A nanobody against Listeria PTS sugar transporter subunit IIA

A serine flanked by leucines is the most distinctive residue of this site, offering hydrogen bonds in the middle of a greasy stretch of helix. It belongs to subunit IIA of a Listeria PTS sugar transporter, of which the sequence here may be one domain. All structures were computed, and each verdict reflects a prediction about the interface, with no affinity ever measured.

Target sequence: MRDLLIVTHGKFGEELIKSAAMIIGENESIHAISLMPEEGPTDLQQKIEQLIDQKPTLKDAIVMADLLGGTPCNVLLRMMDDHPNWAVYSGVNLPMILSFVNQQFLESEEDRIMADGKEGIVDIRVLKTSLLMDEDE

Starting nanobody (VHH): QVQLVESGGGLVQAGGTLKLSCAASGSISRMQVMAWYRQAPGKQRELVASIFKLGGTFYADSVKGRFTISKDNAENTLYLRMNSLKPEDTAVYYCKAIRQIGGELVNYWGQGTQVTVSS

The predicted pose of the binder on its target:
Amino acid sequence: MRDLLIVTHGKFGEELIKSAAMIIGENESIHAISLMPEEGPTDLQQKIEQLIDQKPTLKDAIVMADLLGGTPCNVLLRMMDDHPNWAVYSGVNLPMILSFVNQQFLESEEDRIMADGKEGIVDIRVLKTSLLMDEDE
Amino acid sequence: QVQLVESGGGLVQAGGTLKLSCAASGSISRMQVMAWYRQAPGKQRELVASIFKLGGTFYADSVKGRFTISKDNAENTLYLRMNSLKPEDTAVYYCKAIRQIGGELVNYWGQGTQVTVSS
């Protein structure tokens, strides 16, 4: 069973974990590393390496970054050569975190993280129309 | 293709209780929302209750406090428990599921089950 590592500009990842906990409770398998305004890529890589030293299970983690092409994602991309078992995603959102927890609960090898992340983004106006209209069926 | 089949309807006296079931031929865990609708004779079909993938619920004002929607992902079944039934609840009840596939919403409907509440 793999842990989740979230790597973001600022404390966004930490706040996502807190929000997820309101829905599904605390989860000790979910970790966050923040790139702070005064830090560069080398600082971030060192923080990630220190966490892995303390939690060797993260050598095989699921990893989520905030923004494709941002410093967190670029650092992770470089680190992937030393972590061939990482599954790495960008564009982290709350549905992706909940997908991780569901996989953990079901002990499933099915990778739903990207699909659940995308499917969690819905135009609510369209959904409301679909719920209130009965003409299509 | 997912098929939905409702059951549990019937005749009940006012004040009574019924539990409707909607059995799905496939997984319901990925449905964005599942819902119960009803249509009384001569009326438009109306939303009764809905339950979202993560468990959030909404109820029409006419049934709030009396009806409870729930689901069991393991059994692929949606439920509607109806308490304190009134003659005005008489209708055909339909199950609906909505799934997002490839950015599009896909609707699935059941065939309906009759609920009749006598005074």

Numbering runs sequentially along each chain, without an antibody scheme. The serine is target S130, and its helix also carries V126, L127 and L131. The starting nanobody laid CDR3 against this helix and reached the target's D116 and E119 with CDR2 and CDR1. Every swap was made in the nanobody, and each variant was compared with the baseline, the best design up to that point.

Variant 1. K53R exchanged a CDR2 lysine that formed a salt bridge with target D116. The modelled interaction got weaker, and no reliable pose emerged. Arginine keeps the charge, so its bulkier, flatter tip may have fitted less well.

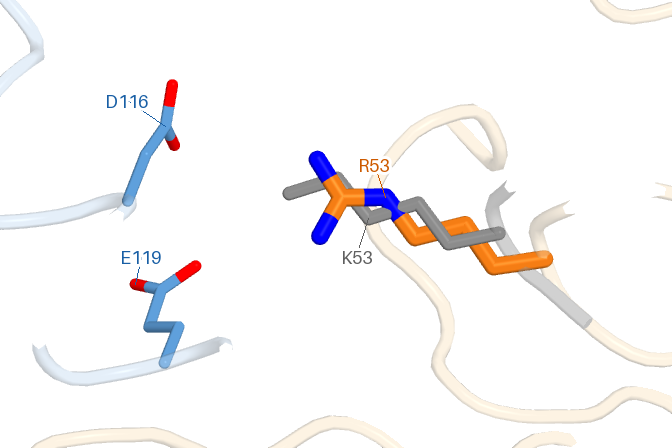
K53R near target D116 and E119, with the old side chain gray, the new one orange and target residues blue. Only one of the repeated predictions is pictured each time, with dashes for its possible hydrogen bonds; some don't hold up in repeat predictions, and the text doesn't count them.

Variant 2. K96V replaced a CDR3 lysine that hydrogen-bonded to the backbone of target S130. The calculation strongly disfavored it and could not place the nanobody with confidence. Valine is short and has no side-chain donor, so losing that bond was a plausible cause.

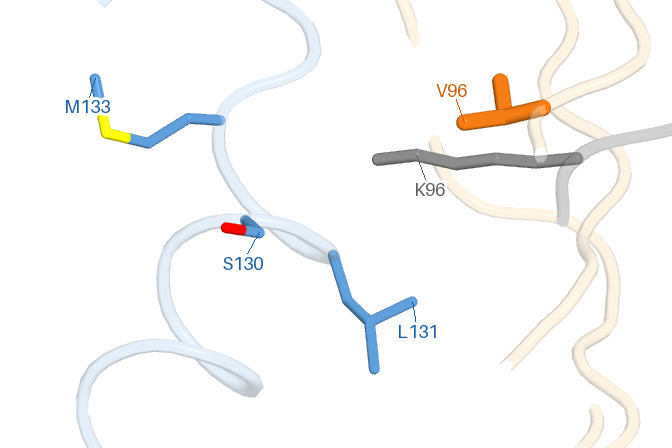
K96V beside target S130, L131 and M133.

Variant 3. I98L altered a CDR3 residue that packed against target L127, S130 and L131. It ranked about the same, and the baseline was kept. The leucine held on to S130 and L131 but lost L127, while nanobody Q100 gained packing on target E119. A differently branched hydrocarbon of the same size appeared to be tolerated.

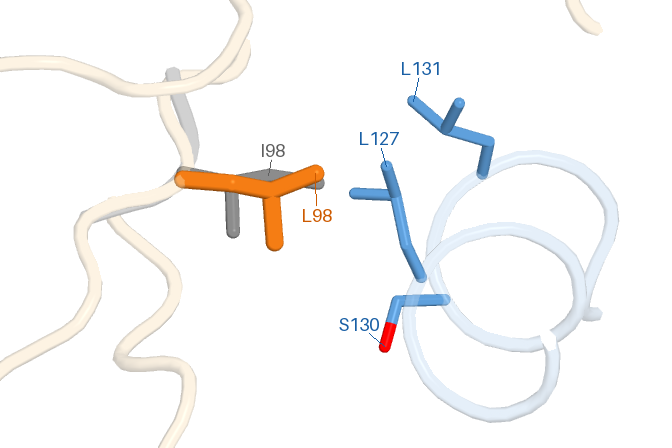
I98L with target L127, S130 and L131.

Variant 4. R30V, L54A and Q100N were made together. In CDR1, R30 had formed a salt bridge with target E110 but also pressed against the like-charged R112. In CDR2, L54 had grazed target L98, and in CDR3, Q100 had hydrogen-bonded to the backbone of target E119 and I121. The modelled interaction got much stronger, and this became the baseline, with all three swaps carried forward. V30 only brushed target R112 and E119, and A54 lay lightly against target I23 and L98. N100 kept the backbone bonds and added packing on E119 and V122, while nanobody L105 also reached V122. Relief of charge repulsion and a closer fit of the shorter amide may both have helped, but this variant could not separate the contributions.

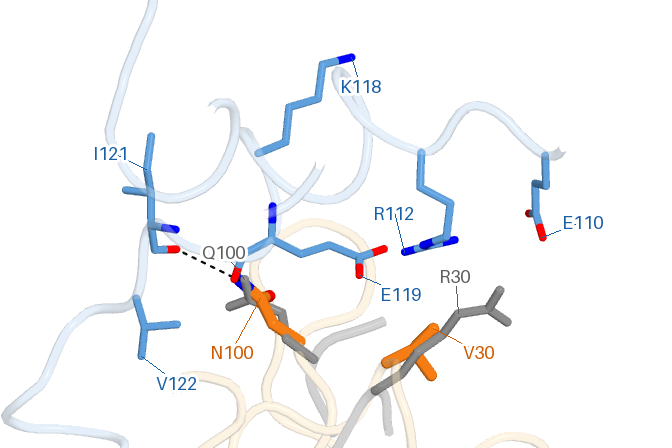
Q100N and R30V among target E110, R112, K118, E119, I121 and V122.

Variant 5. V30E, F52N and L105N put polar side chains in all three CDRs. V30 had skimmed target R112 and E119, F52 had skimmed L127 and L131, and L105 had packed on V122, V126 and L127. By the model, the result was far less likely to bind, with no dependable pose. Taking leucine off a hydrophobic patch was a reasonable suspect, though either of the other swaps could have contributed.

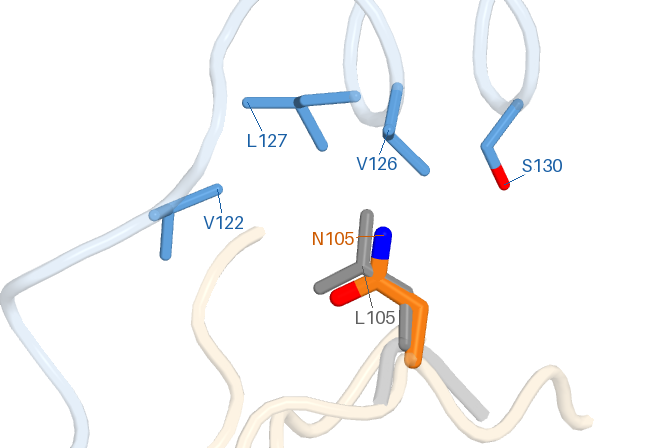
L105N, laid onto the baseline's pose, with target V122, V126, L127 and S130.

Variant 6. I98N put an amide where isoleucine had packed on target L127 and L131. It ranked far worse. The asparagine made only glancing contact with L127. Since leucine had been tolerated here, the position seemed to need a nonpolar side chain to cover the target's leucines.

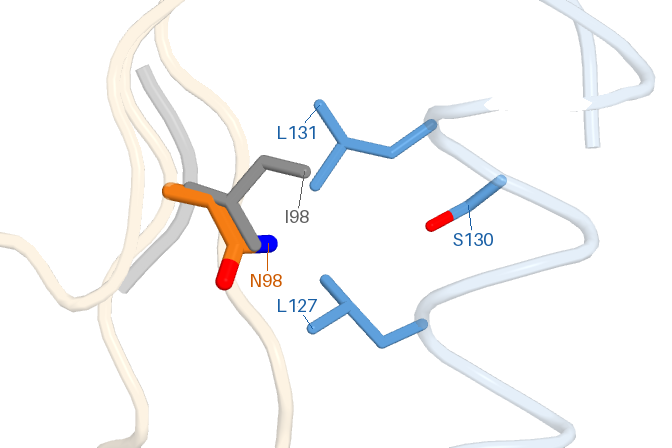
I98N facing target L127, S130 and L131.

Variant 7. F52M, K53M and K96R changed the light contact with target L127 and L131, the salt bridge to D116 and the bond to the S130 backbone, respectively. The calculation disfavored the set by a wide margin. M52 packed on L127, and R96 kept the backbone bond while adding a hydrogen bond to S130 and a salt bridge to E135. Nanobody Q32 and V33 gained packing on target V122 and L127. However, M53 had no steady contact, and L105 lost V122. Those losses may have outweighed the gains, a reminder that added contacts need not improve a design.

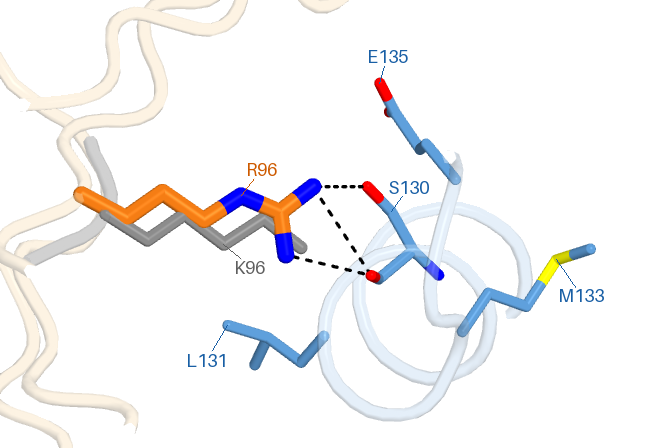
K96R with target S130, L131, M133 and E135.

Variant 8. L105R replaced the CDR3 leucine resting on target V122, V126 and L127. The modelled interaction became much weaker, and no trustworthy pose was found. A charged group is costly to bury against hydrocarbon, which probably made arginine a poor match for this patch.

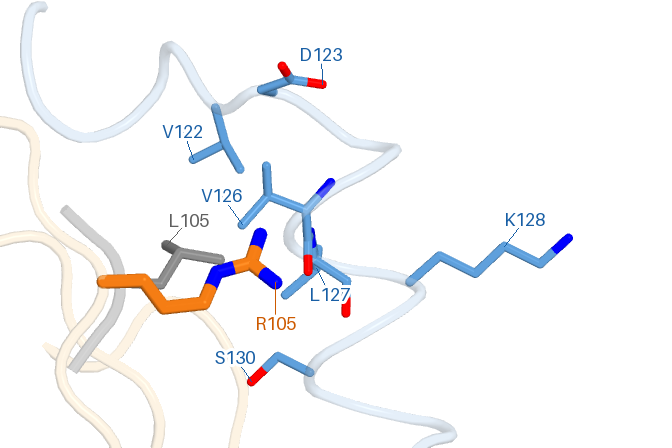
L105R, laid onto the baseline's pose, near target V122, V126, L127 and S130.

Variant 9. K53I, A54G and N100Q were combined. K53 had paired with target D116, A54 had brushed target I23 and L98, and N100 had bonded to the E119 and I121 backbone while packing on E119 and V122. This variant ranked worse. I53 found no steady partner, and G54 grazed only I23. Q100 kept the backbone bonds without the packing, and target V122 lost its contact with L105 while gaining one with Q32. The missing salt bridge and the looser fit at position 100 were both possible causes.

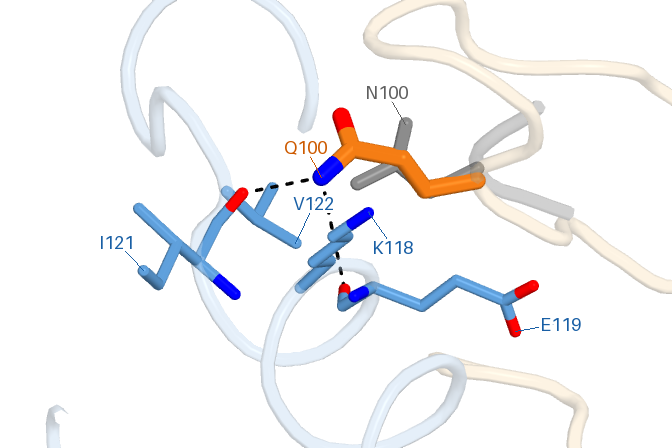
N100Q beside target K118, E119, I121 and V122.

Variant 10. V33N changed a CDR1 valine that packed on target L131. The model judged it less likely to bind. Asparagine hardly reached L131, suggesting that a polar amide could not stand in for valine's small hydrophobic contact.

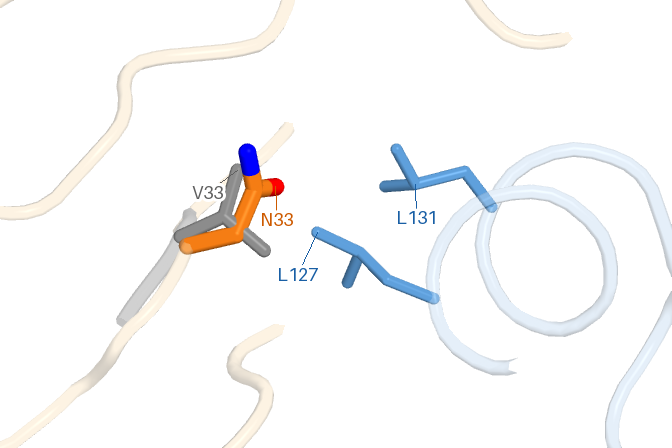
V33N next to target L127 and L131.

Variant 11. V33E, I98R and N107D introduced charges along the helix. V33 had packed on target L131, I98 on L127 and L131, and N107 in CDR3 had hydrogen-bonded to S130. The combination was heavily disfavored by the calculation and yielded no reliable pose. Charges against the leucines were a likely cause, in line with the single asparagine swaps at 33 and 98. The effect of N107D itself remained unknown.

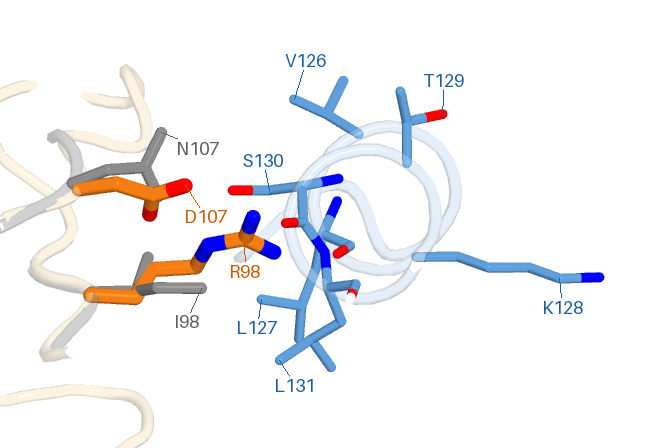
I98R and N107D, laid onto the baseline's pose, along target V126 through L131.

Variant 12. N100Y, L105F and N107P all fell in CDR3. N100 had engaged target E119, I121 and V122, L105 had covered V122, V126 and L127, and N107 had bonded to S130. The variant ranked far worse, and its placement was uncertain. The aromatic rings may have crowded the interface, and proline may have distorted the loop, but no swap could be singled out.

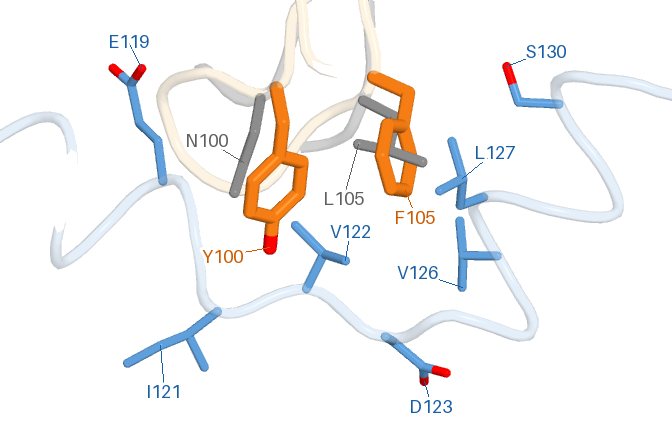
L105F and N100Y near target E119, I121, V122, V126 and L127.

Variant 13. Q32S, V33M and K96T replaced a CDR1 glutamine bonded to the target E119 backbone, the valine on L131 and the lysine bonded to the S130 backbone. The predicted interaction weakened sharply, leaving no convincing pose. Serine and threonine can donate hydrogen bonds but may have been too short to reach the same partners. Methionine's extra length could also have mattered.

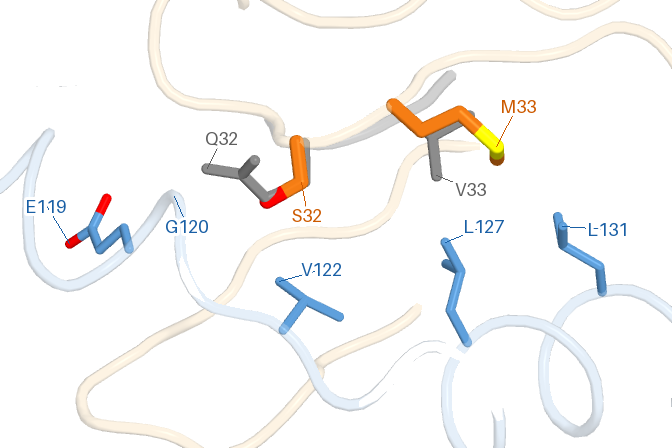
Q32S and V33M with target E119, G120, V122, L127 and L131.

Variant 14. F52K exchanged a CDR2 phenylalanine that only lightly touched target L127 and L131. By the model, binding became much less likely, and the pose was unresolved. So faint a contact did not explain so large a drop. The ring may have supported neighboring nanobody residues, or a charge may have been unwelcome beside the leucines.

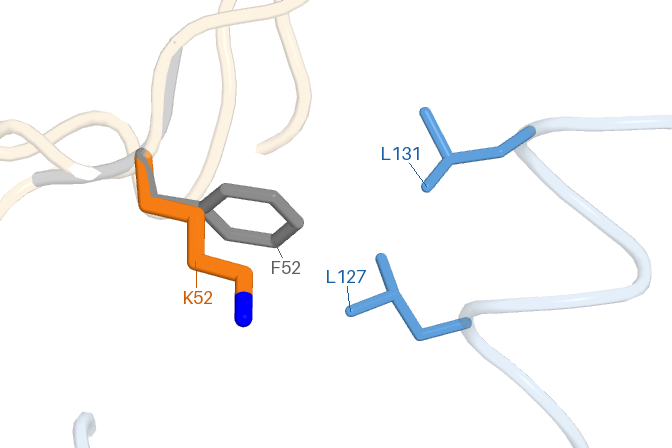
F52K, laid onto the baseline's pose, near target L127 and L131.

Variant 15. A54L restored the starting leucine where alanine had brushed target I23 and L98. The modelled interaction got weaker. L54 packed on target L98, and nanobody V33 gained packing on L127, so the contacts did not account for the decline. As a lone reversal, it did suggest that L54A had supplied part of the gain in variant 4.

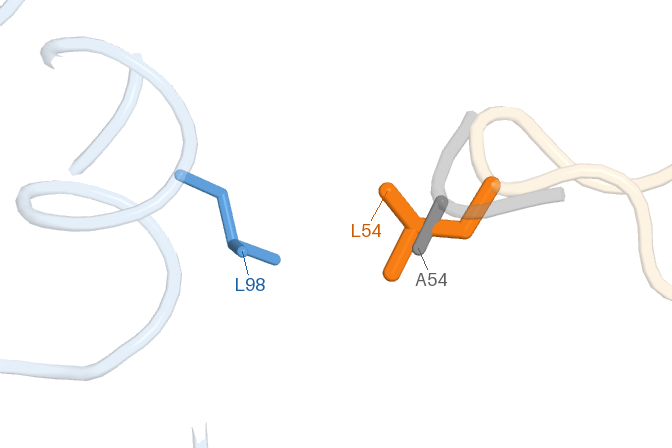
A54L beside target L98.

Variant 16. K96L put a leucine in place of the lysine bonded to the target S130 backbone. It ranked worse. The bond was gone, and leucine merely grazed L131. Together with K96V, this suggested that the position needed a long hydrogen-bond donor despite its hydrophobic surroundings.

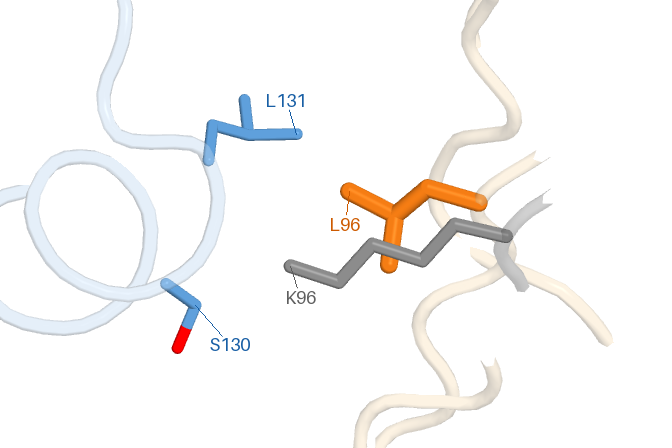
K96L with target S130 and L131.

Variant 17. V33Y, F52I and N100E altered the valine on target L131, the phenylalanine near L127 and L131, and the asparagine bonded to the E119 and I121 backbone. The calculation strongly disfavored them and settled on no firm pose. Glutamate lacks the amide's donor and would bring a negative charge near E119, while tyrosine may have been too large at 33. The individual effects could not be separated.

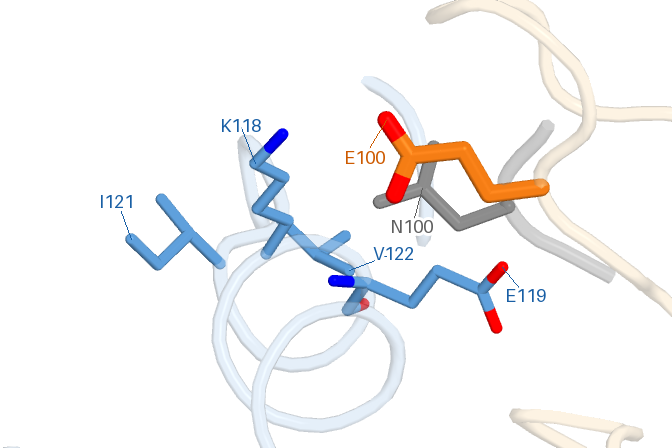
N100E, laid onto the baseline's pose, near target K118, E119, I121 and V122.

Variant 18. G56F added an aromatic ring at a CDR2 glycine that had no steady contact with the target. The modelled interaction got stronger, and the variant became the baseline. F56 made only slight contact with target I23. It may have covered a little hydrophobic surface or changed how the loop sat, but that contact alone explained little.

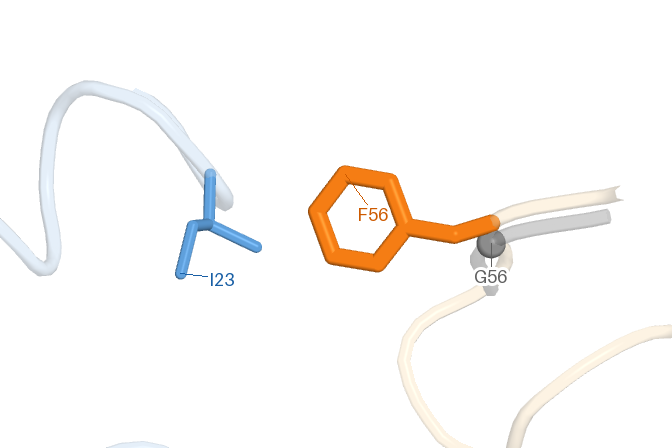
G56F near target I23.

The best design overall was variant 18, carrying R30V, L54A, G56F and Q100N. It ranked far better than the start, although its predicted interface was only moderately confident.

Final nanobody: QVQLVESGGGLVQAGGTLKLSCAASGSISVMQVMAWYRQAPGKQRELVASIFKAGFTFYADSVKGRFTISKDNAENTLYLRMNSLKPEDTAVYYCKAIRNIGGELVNYWGQGTQVTVSS

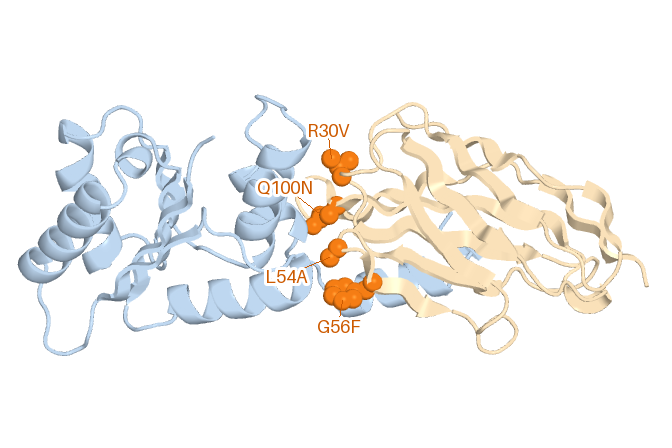
The whole final complex, with the target pale blue, the nanobody pale orange and the side chains that differ from the start as orange spheres.

In the final model, nanobody V33 packed on target L127, N107 bonded to E137, and R99 formed a salt bridge with E119 while still lying near the like-charged R112. Framework residues Y37 and R45 held the L131 backbone and D134. Y37, R45 and R99 were never varied, so their importance went untested.

For this target, the predictions favored nonpolar cover over V122, V126, L127 and L131: valine at nanobody position 33, isoleucine or leucine at 98 and leucine at 105, with phenylalanine retained at 52. Around that patch, they favored lysine at 96 for the S130 backbone and lysine at 53 for D116. The amides Q32 and N100 served the backbone around E119, though they were changed only alongside other swaps, as was position 30. At the edge near target I23, the calculation preferred alanine to leucine at 54 and phenylalanine to glycine at 56. It disfavored polar or charged side chains on the hydrophobic patch, aliphatic replacements for K96, and even the conservative arginine at 53.